# Fitting a minibinder to the NUDIX enzyme YjhB

We began with an 82-residue minibinder that laid three helices against its target, the ADP-ribose pyrophosphatase YjhB from Thermonema.

Starting design: RRKDDDFEELKDMFEFMRKYFRDYFPDFDDEDEEFLDNIEELFSEGGGNWSLEDVELAFFNFMDDARRNNGDFRPRRRRRRR

Target: MSELSQEVVDTFGNRLRVRCCGLLFQENKLLLIRHRMGKERYLWTPPGGGMLFGETAEECLKREFKEECGLEVDFCRFLFVHELLLPPLHGVELFFEVSAPRYSTENLKVGYDPEVKSPLIDRLAFFDHEALSRLPSQEKHPLFRRFPMQKLIDLQGYFLTSS

Backbone model:
């Protein structure tokens, strides 16, 4: 091990991160957003993000879909938890079903909060099963490596990724 | 040590992160850069039995959390606000 300070290790590992992710199916296709991870690296995930102190999961999801996709969504139900424990990182992802009954397709916009510009999210797309299967494994959320897309809405329970 | 290919990919991810925070978060300073350098070194020296894909997921979650907190990824209370 390097001589990294215990302060760095404790600070990095003292953060429990909670994210909310929304599964939005329209016409049997799933909405995903693409994050830039480097110059030639990408990751497609459901819309979502970290919960802010003082907001509920429903508030978080509605905020994130508006910010990342330009969509107003309705909260439908909780599905499952995915926990990431890769010390020193610890995160918990809560997955929910959402719907967008009004004006959804005409209002899709790539990922800008009017108050904050971020070039990190650069694409949106609706994926059917075949299109998602053709994505490189490293370019999609690991749950898509474990489960077919159409099974996600029926998942319940708790899933762990750990070292 | 990770394989040379994994090391270069990790380096590229951290260089991207540093540039992103430097460009978009005005309170990002030299201490934040040093903190990221130290975290990159921890990953590079095999601080766990991680696959590159697991590191990428961890990196994604870290980036998402930091973006949510306006670039605050350290517990510091001395930062200036605009």
């Amino acid at each position: 091990m390097s001589e990294l300070s215990q302060e760095v290790v404790d600070t990095f590992g003292n953060r429990l991160r909670v994210r909310c992710c929304g599964l939005l199916f329209q016409e049997n296709k799933l909405l995903l957003i693409r994050h830039r991870m480097g110059k030639e690296r990408y990751l497609w995930t459901p819309p979502g993000g970290g919960m802010l102190f003082g907001e509920t999961a429903e508030e978080c999801l509605k905020r994130e879909f508006k910010e990342e996709c330009g969509l107003e969504v309705d909260f439908c139900r909780f599905l499952f938890v995915h926990e990431l424990l890769l010390p020193p990182l610890h995160g918990v992802e809560l997955f929910f079903e959402v719907s967008a009954p009004r004006y959804s397709t005409e209002n899709l916009k790539v990922g800008y909060d009017p108050e904050v510009k971020s070039p990190l999210i650069d694409r949106l797309a609706f994926f059917d099963h075949e299109a998602l299967s053709r994505l490189p494994s490293q370019e999609k959320h690991p749950l898509f490596r474990r489960f077919p897309m159409q099974k996600l809405i029926d998942l319940q329970g708790y899933f762990l990724t750990s070292s | 040590r990770r394989k040379d290919d994994d090391f270069e990919e990790l380096k590229d991810m951290f260089e991207f992160m540093r540039k992103y925070f430097r460009d978009y978060f005005p309170d990002f300073d030299d201490e934040d850069e040093e903190f990221l350098d130290n975290i990159e070194e921890l990953f590079s020296e095999g601080g766990g039995n991680w696959s590159l894909e697991d590191v990428e997921l961890a990196f994604f979650n870290f980036m998402d959390d930091a973006r949510r907190n306006n670039g605050d990824f350290r517990p510091r209370r001395r930062r200036r606000r605009r």

The binder's first helix rested near target Met37, Arg41 and Leu120, and its second near target Phe12. The third ran from a hydrophobic patch around target Leu84 to a region rich in arginines and glutamates. All structures and outcomes here were predicted by a model, and none was measured.

## Round 1

Three binder edits came together: leucine 57 to tryptophan, phenylalanine 73 to tryptophan and arginine 74 to aspartate. Leu57 had rested on target Leu84 and Pro142, while the other two, in the tail, grazed target Arg15.

The variant was predicted to bind worse and was dropped. The model could not place it reliably, so no contacts explained why.

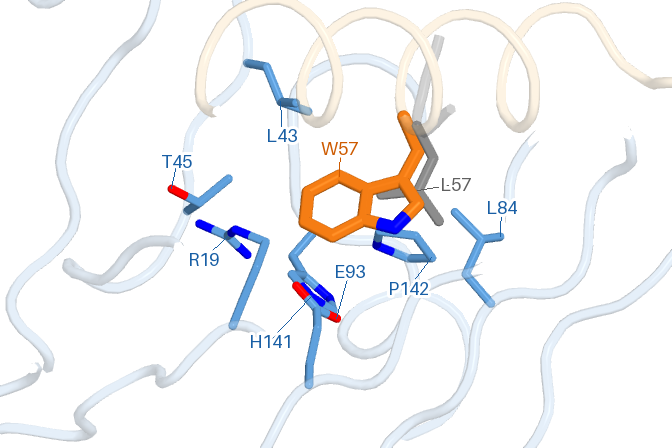
Leucine 57 to tryptophan near target Leu84 and Pro142, with the old side chain gray, the new one orange and target residues blue. Here and below, any dashes link polar atoms that lie close in one sampled model; a bond that most other predictions lack is treated as absent in the text.

## Round 2

Next came tyrosine 24 to glutamate and leucine 57 to phenylalanine. Tyr24, in the first helix, had touched target Pro119, and Leu57 target Leu84 and Pro142.

Predicted affinity increased, making this the current lead. Glu24 only brushed the target, but Phe57 kept both old partners and added target Leu43, His82, Glu93 and His141. The ring plausibly filled this pocket more fully, though neither edit was tested alone.

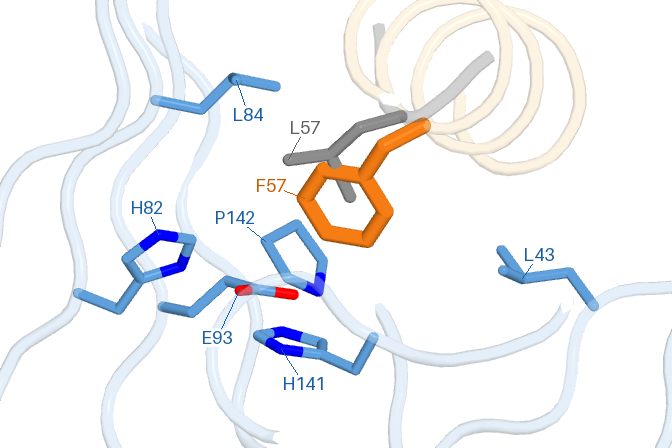
Leucine 57 to phenylalanine among target Leu43, His82, Leu84 and His141.

## Round 3

The lone edit was arginine 80 to alanine, at a tail position with no lasting target contact.

Predicted binding was essentially unchanged, and the current lead stayed. Ala80 found no partner either, which probably explained the indifference.

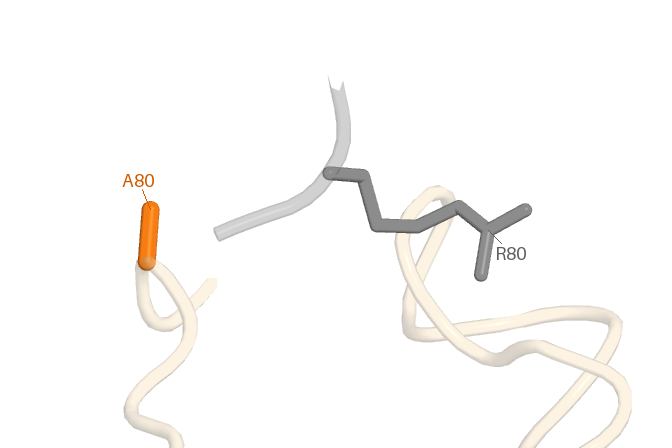
Arginine 80 to alanine, with the old binder overlaid on the new pose and no target residue nearby.

## Round 4

The third helix received glutamate 53 to aspartate and arginine 68 to serine. Glu53 had touched target Ser137, Gln138 and Arg145. Arg68 had hydrogen-bonded to the target's Gly48 backbone and paired with its Glu64 and Glu68, close to its positively charged Arg63.

The prediction came out about level, and the pair was not adopted. Asp53 kept a hydrogen bond to target Ser137, while Ser68 made only glancing contact. Either both edits mattered little, or they cancelled.

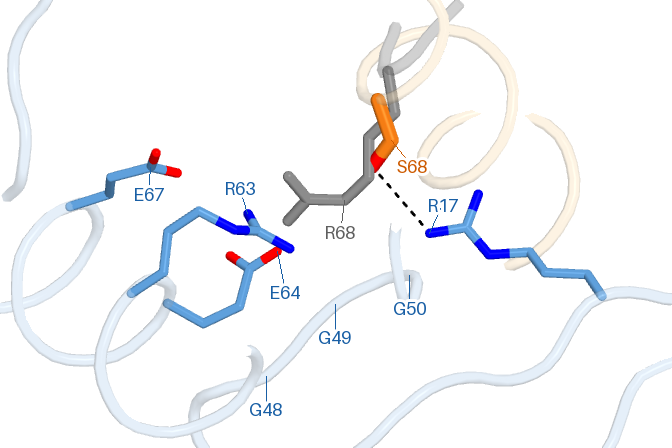
Arginine 68 to serine near target Gly50, Arg63 and Glu64.

## Round 5

Arginine 68 to serine then came alone, replacing the same side chain between target Arg63, Glu64 and Glu68.

This design came out ahead in the prediction and became the current lead. Ser68 just skimmed the target, while binder Arg67 picked up a salt bridge to target Glu68. Serine may have relieved repulsion from target Arg63. By inference, Asp53 had offset that benefit in the previous round.

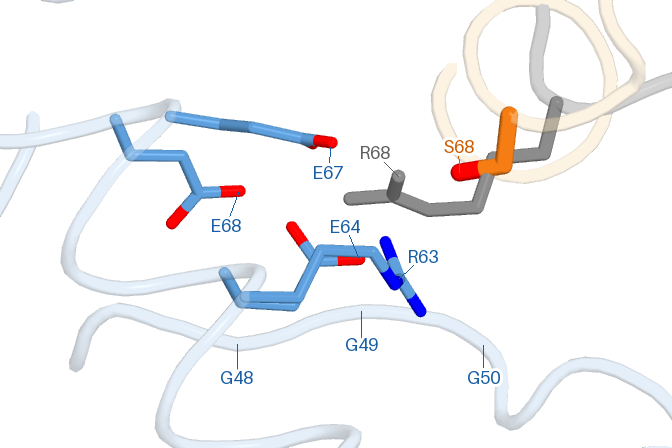
Arginine 68 to serine beside target Arg63, Glu64 and Glu68.

## Round 6

This round paired phenylalanine 16 to aspartate with aspartate 64 to tyrosine. Phe16 had covered target Arg36, Met37, Gly38 and Leu120, and Asp64 had formed a salt bridge with target Arg19.

The result was a poorer predicted binder and was set aside. The pose shifted, with Asp16 pairing with target Arg41 and Tyr64 meeting target His35, Leu120 and Ile121. Losing either the ring's packing or the link to target Arg19 could have been responsible.

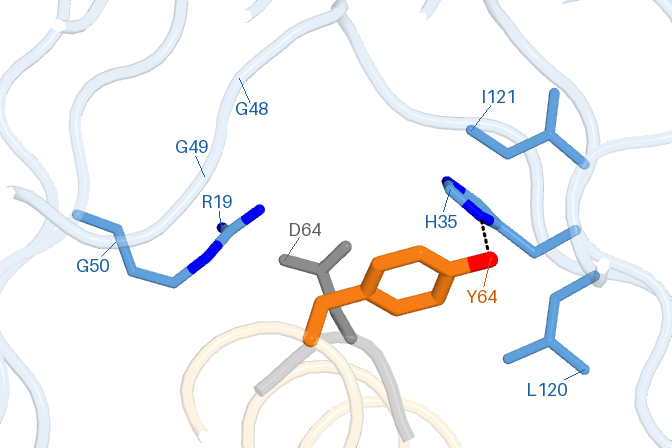
Aspartate 64 to tyrosine with target Arg19, His35 and Leu120.

## Round 7

The edits were glutamate 9 to aspartate and aspartate 54 to isoleucine. Glu9 had paired with target Arg41, and Asp54 had lain against target Leu86.

Predicted affinity decreased, so neither was kept. Both new residues retained those partners, but binder Glu53 lost a salt bridge to target Arg145. Perhaps that positive neighborhood favored an acid at binder position 54.

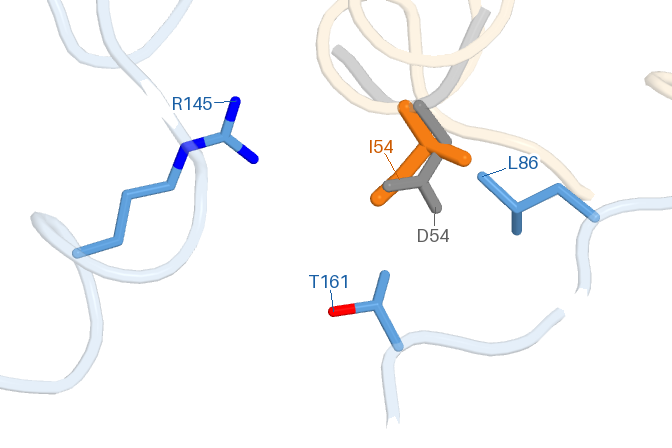
Aspartate 54 to isoleucine near target Leu86, Arg145 and Thr161.

## Round 8

Two rings were edited: phenylalanine 35 to tyrosine and phenylalanine 57 to glutamine. Phe35 had touched target Thr11, and Phe57 had occupied the pocket around target Leu84.

By the model, this variant was far less likely to bind, and the current lead stood. No dependable pose emerged. Polar glutamine may have suited the pocket poorly, but Tyr35 could have contributed too.

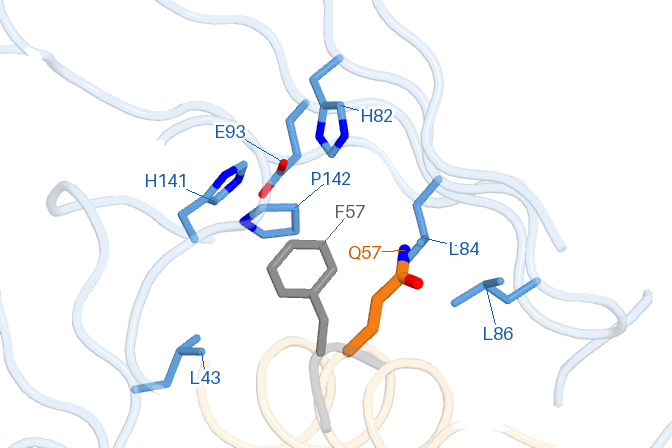
Phenylalanine 57 to glutamine, overlaid on the earlier pose, among target His82, Leu84 and Pro142.

## Round 9

In the second helix came asparagine 38 to tyrosine. Asn38 had hydrogen-bonded to target Glu7 and touched target Val8.

The edit came out behind in the prediction and was discarded. Tyr38 lay against target Ser5, Val8 and Val9 without that hydrogen bond, and neighboring contacts rearranged. Its bulk probably disturbed how the helix sat.

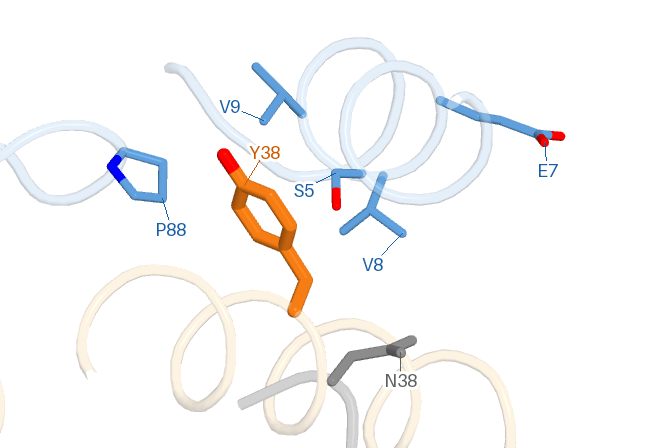
Asparagine 38 to tyrosine beside target Ser5, Glu7, Val8 and Val9.

## Round 10

This round combined phenylalanine 35 to leucine, glutamate 53 to glycine and arginine 80 to alanine. Phe35 had touched target Thr11, Glu53 had engaged target Ser137, Gln138 and Arg145, and Arg80 had been free.

The combination was predicted to bind worse and went no further. Leu35 reached target Glu7, Val8, Thr11 and Phe12, while Ala80 remained free. Gly53 gave up a hydrogen bond and a salt bridge, a plausible cause, especially as glycine also tends to destabilize helices.

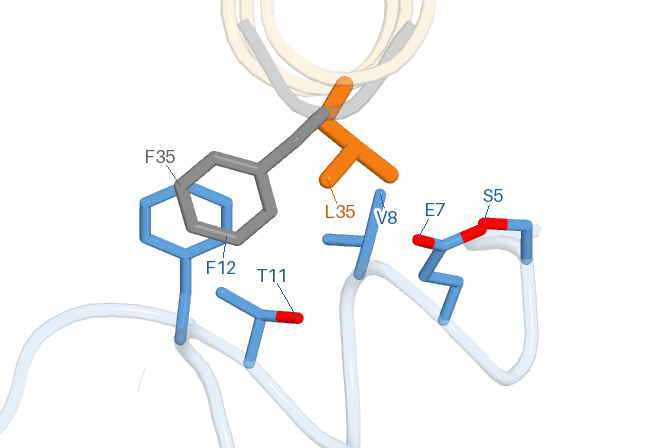
Phenylalanine 35 to leucine near target Val8, Thr11 and Phe12, with the old binder overlaid on the new pose.

## Round 11

Then came phenylalanine 43 to tyrosine, asparagine 61 to phenylalanine and arginine 81 to histidine. Phe43 had touched target Leu89, Asn61 target Leu84, and Arg81 nothing consistently.

A better predicted binder emerged and became the current lead. Tyr43 hydrogen-bonded to the target's Leu86 backbone, and Phe61 spread over target Arg17, Arg19, Leu84, Gly91, Val92 and Glu93. His81 stayed unengaged, so the gain likely came from the hydrogen bond, the ring covering the target's strands, or both.

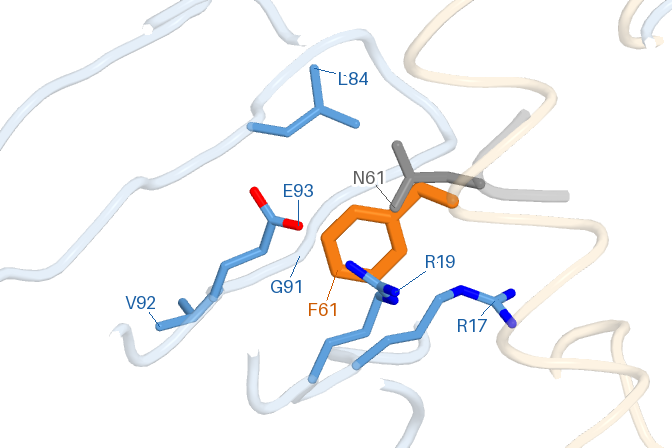
Asparagine 61 to phenylalanine against target Arg17, Arg19, Leu84 and Glu93.

## Round 12

Tyrosine 43 to valine accompanied phenylalanine 60 to histidine. Tyr43 had bonded to the target's Leu86 backbone, and Phe60 had nestled among target Arg19, His35, Met37, Leu43 and Thr45.

Predicted affinity decreased sharply, and both edits were dropped. Val43 had no persistent contact, and His60 no longer reached target Arg19. Valine was probably too short and histidine perhaps too polar, but their effects could not be separated.

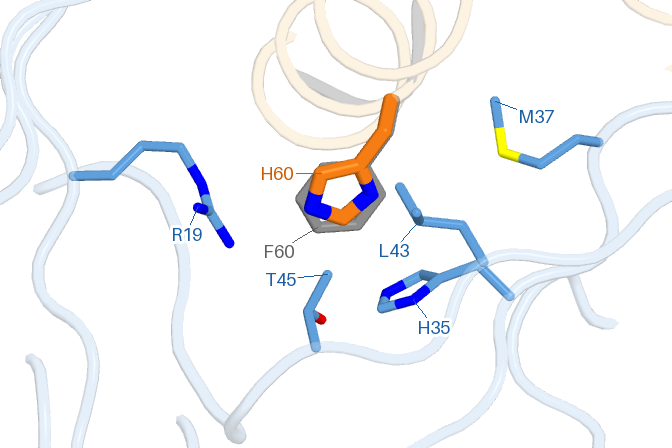
Phenylalanine 60 to histidine among target Arg19, His35, Met37 and Leu43.

## Round 13

Phenylalanine 16 to serine came alone, where the ring had covered target Arg36, Met37, Gly38 and Leu120.

The model rated this design less likely to bind, leaving the current lead in place. Ser16 merely grazed target Gly38 and Lys39. Together with round 6, this suggested that the patch preferred a large hydrophobic side chain.

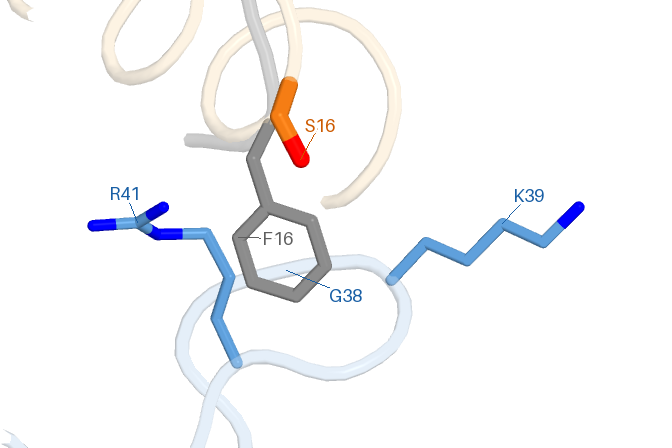
Phenylalanine 16 to serine near target Gly38, Lys39 and Arg41, with the old binder overlaid on the new pose.

## Round 14

The edits were leucine 42 to alanine, aspartate 64 to serine and asparagine 69 to glutamine. Leu42 had touched target Leu4 and Ser5. Asp64 had paired with target Arg19 but sat near negatively charged target Glu68, and Asn69 had brushed target Arg15 and Leu52.

Together they were predicted to bind better, giving a new current lead. Ala42 met target Pro88, Ser64 hydrogen-bonded to target Arg19, and Gln69 bonded to the target's Met51 backbone. Serine may have eased repulsion while, unlike the earlier tyrosine, holding target Arg19, though no single edit could be credited.

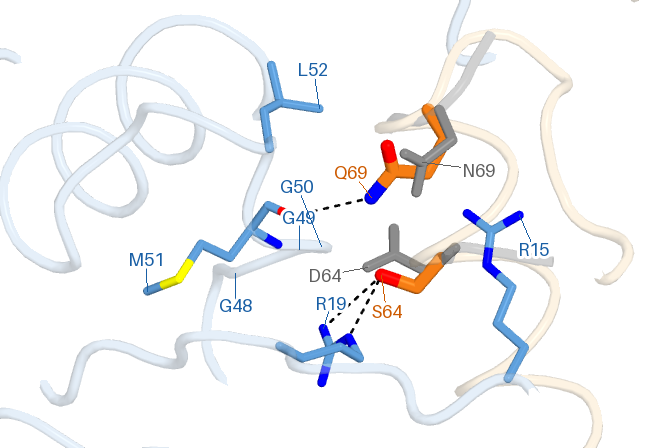
Aspartate 64 to serine and asparagine 69 to glutamine near target Arg19, Gly50 and Met51.

## Round 15

Glutamate 34 to alanine changed a second-helix residue with no stable target partner.

The prediction hardly moved, and the edit was not retained. Ala34 also made no lasting contact, so the position probably contributed little.

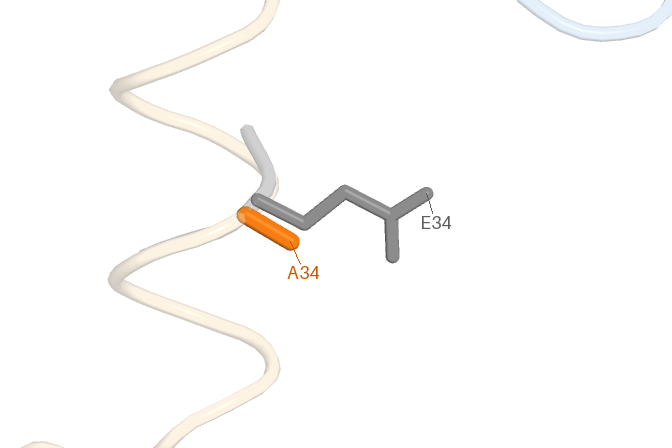
Glutamate 34 to alanine, with no target residue close enough to draw.

## What this target wants

The design from round 14 was the best overall, carrying the edits of rounds 2, 5, 11 and 14. It was predicted to bind far better than the start, with a confidently modelled interface.

Final design: RRKDDDFEELKDMFEFMRKYFRDEFPDFDDEDEEFLDNIEEAYSEGGGNWSLEDVEFAFFFFMSDARSQNGDFRPRRRRRHR

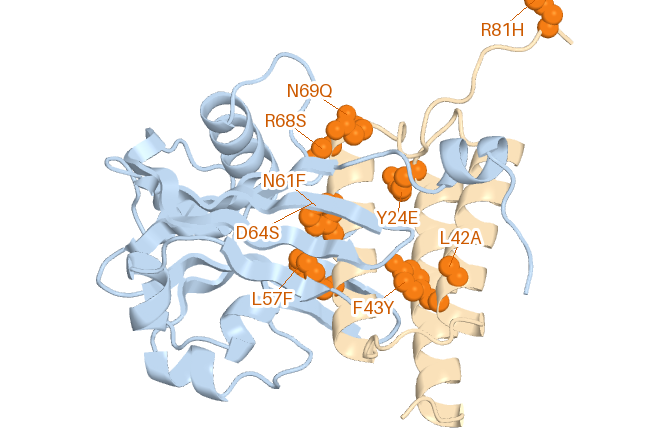
The whole final complex, with the target pale blue, the binder pale orange and side chains that differ from the start as orange spheres.

The predictions favored an aromatic face on the binder's third helix: Phe57 in the pocket by target Leu84, Phe60 against target His35 and Met37, and Phe61 across the target's strands. On the flanks, they favored binder Phe16 over target Met37 and Leu120, Tyr43 reaching the target's backbone, and glutamate at binder position 53.

Where the target's charges crowded together, they preferred small polar residues at binder positions 64 and 68, leaving binder Arg67 to pair with the target's glutamates.

The single edits gave the firmest guidance, with predictions arguing against serine at binder position 16, tyrosine at 38 and arginine at 68. More tentatively, the combined edits argued against tryptophan or glutamine at 57, histidine at 60, valine at 43, glycine at 53 and tyrosine at 64.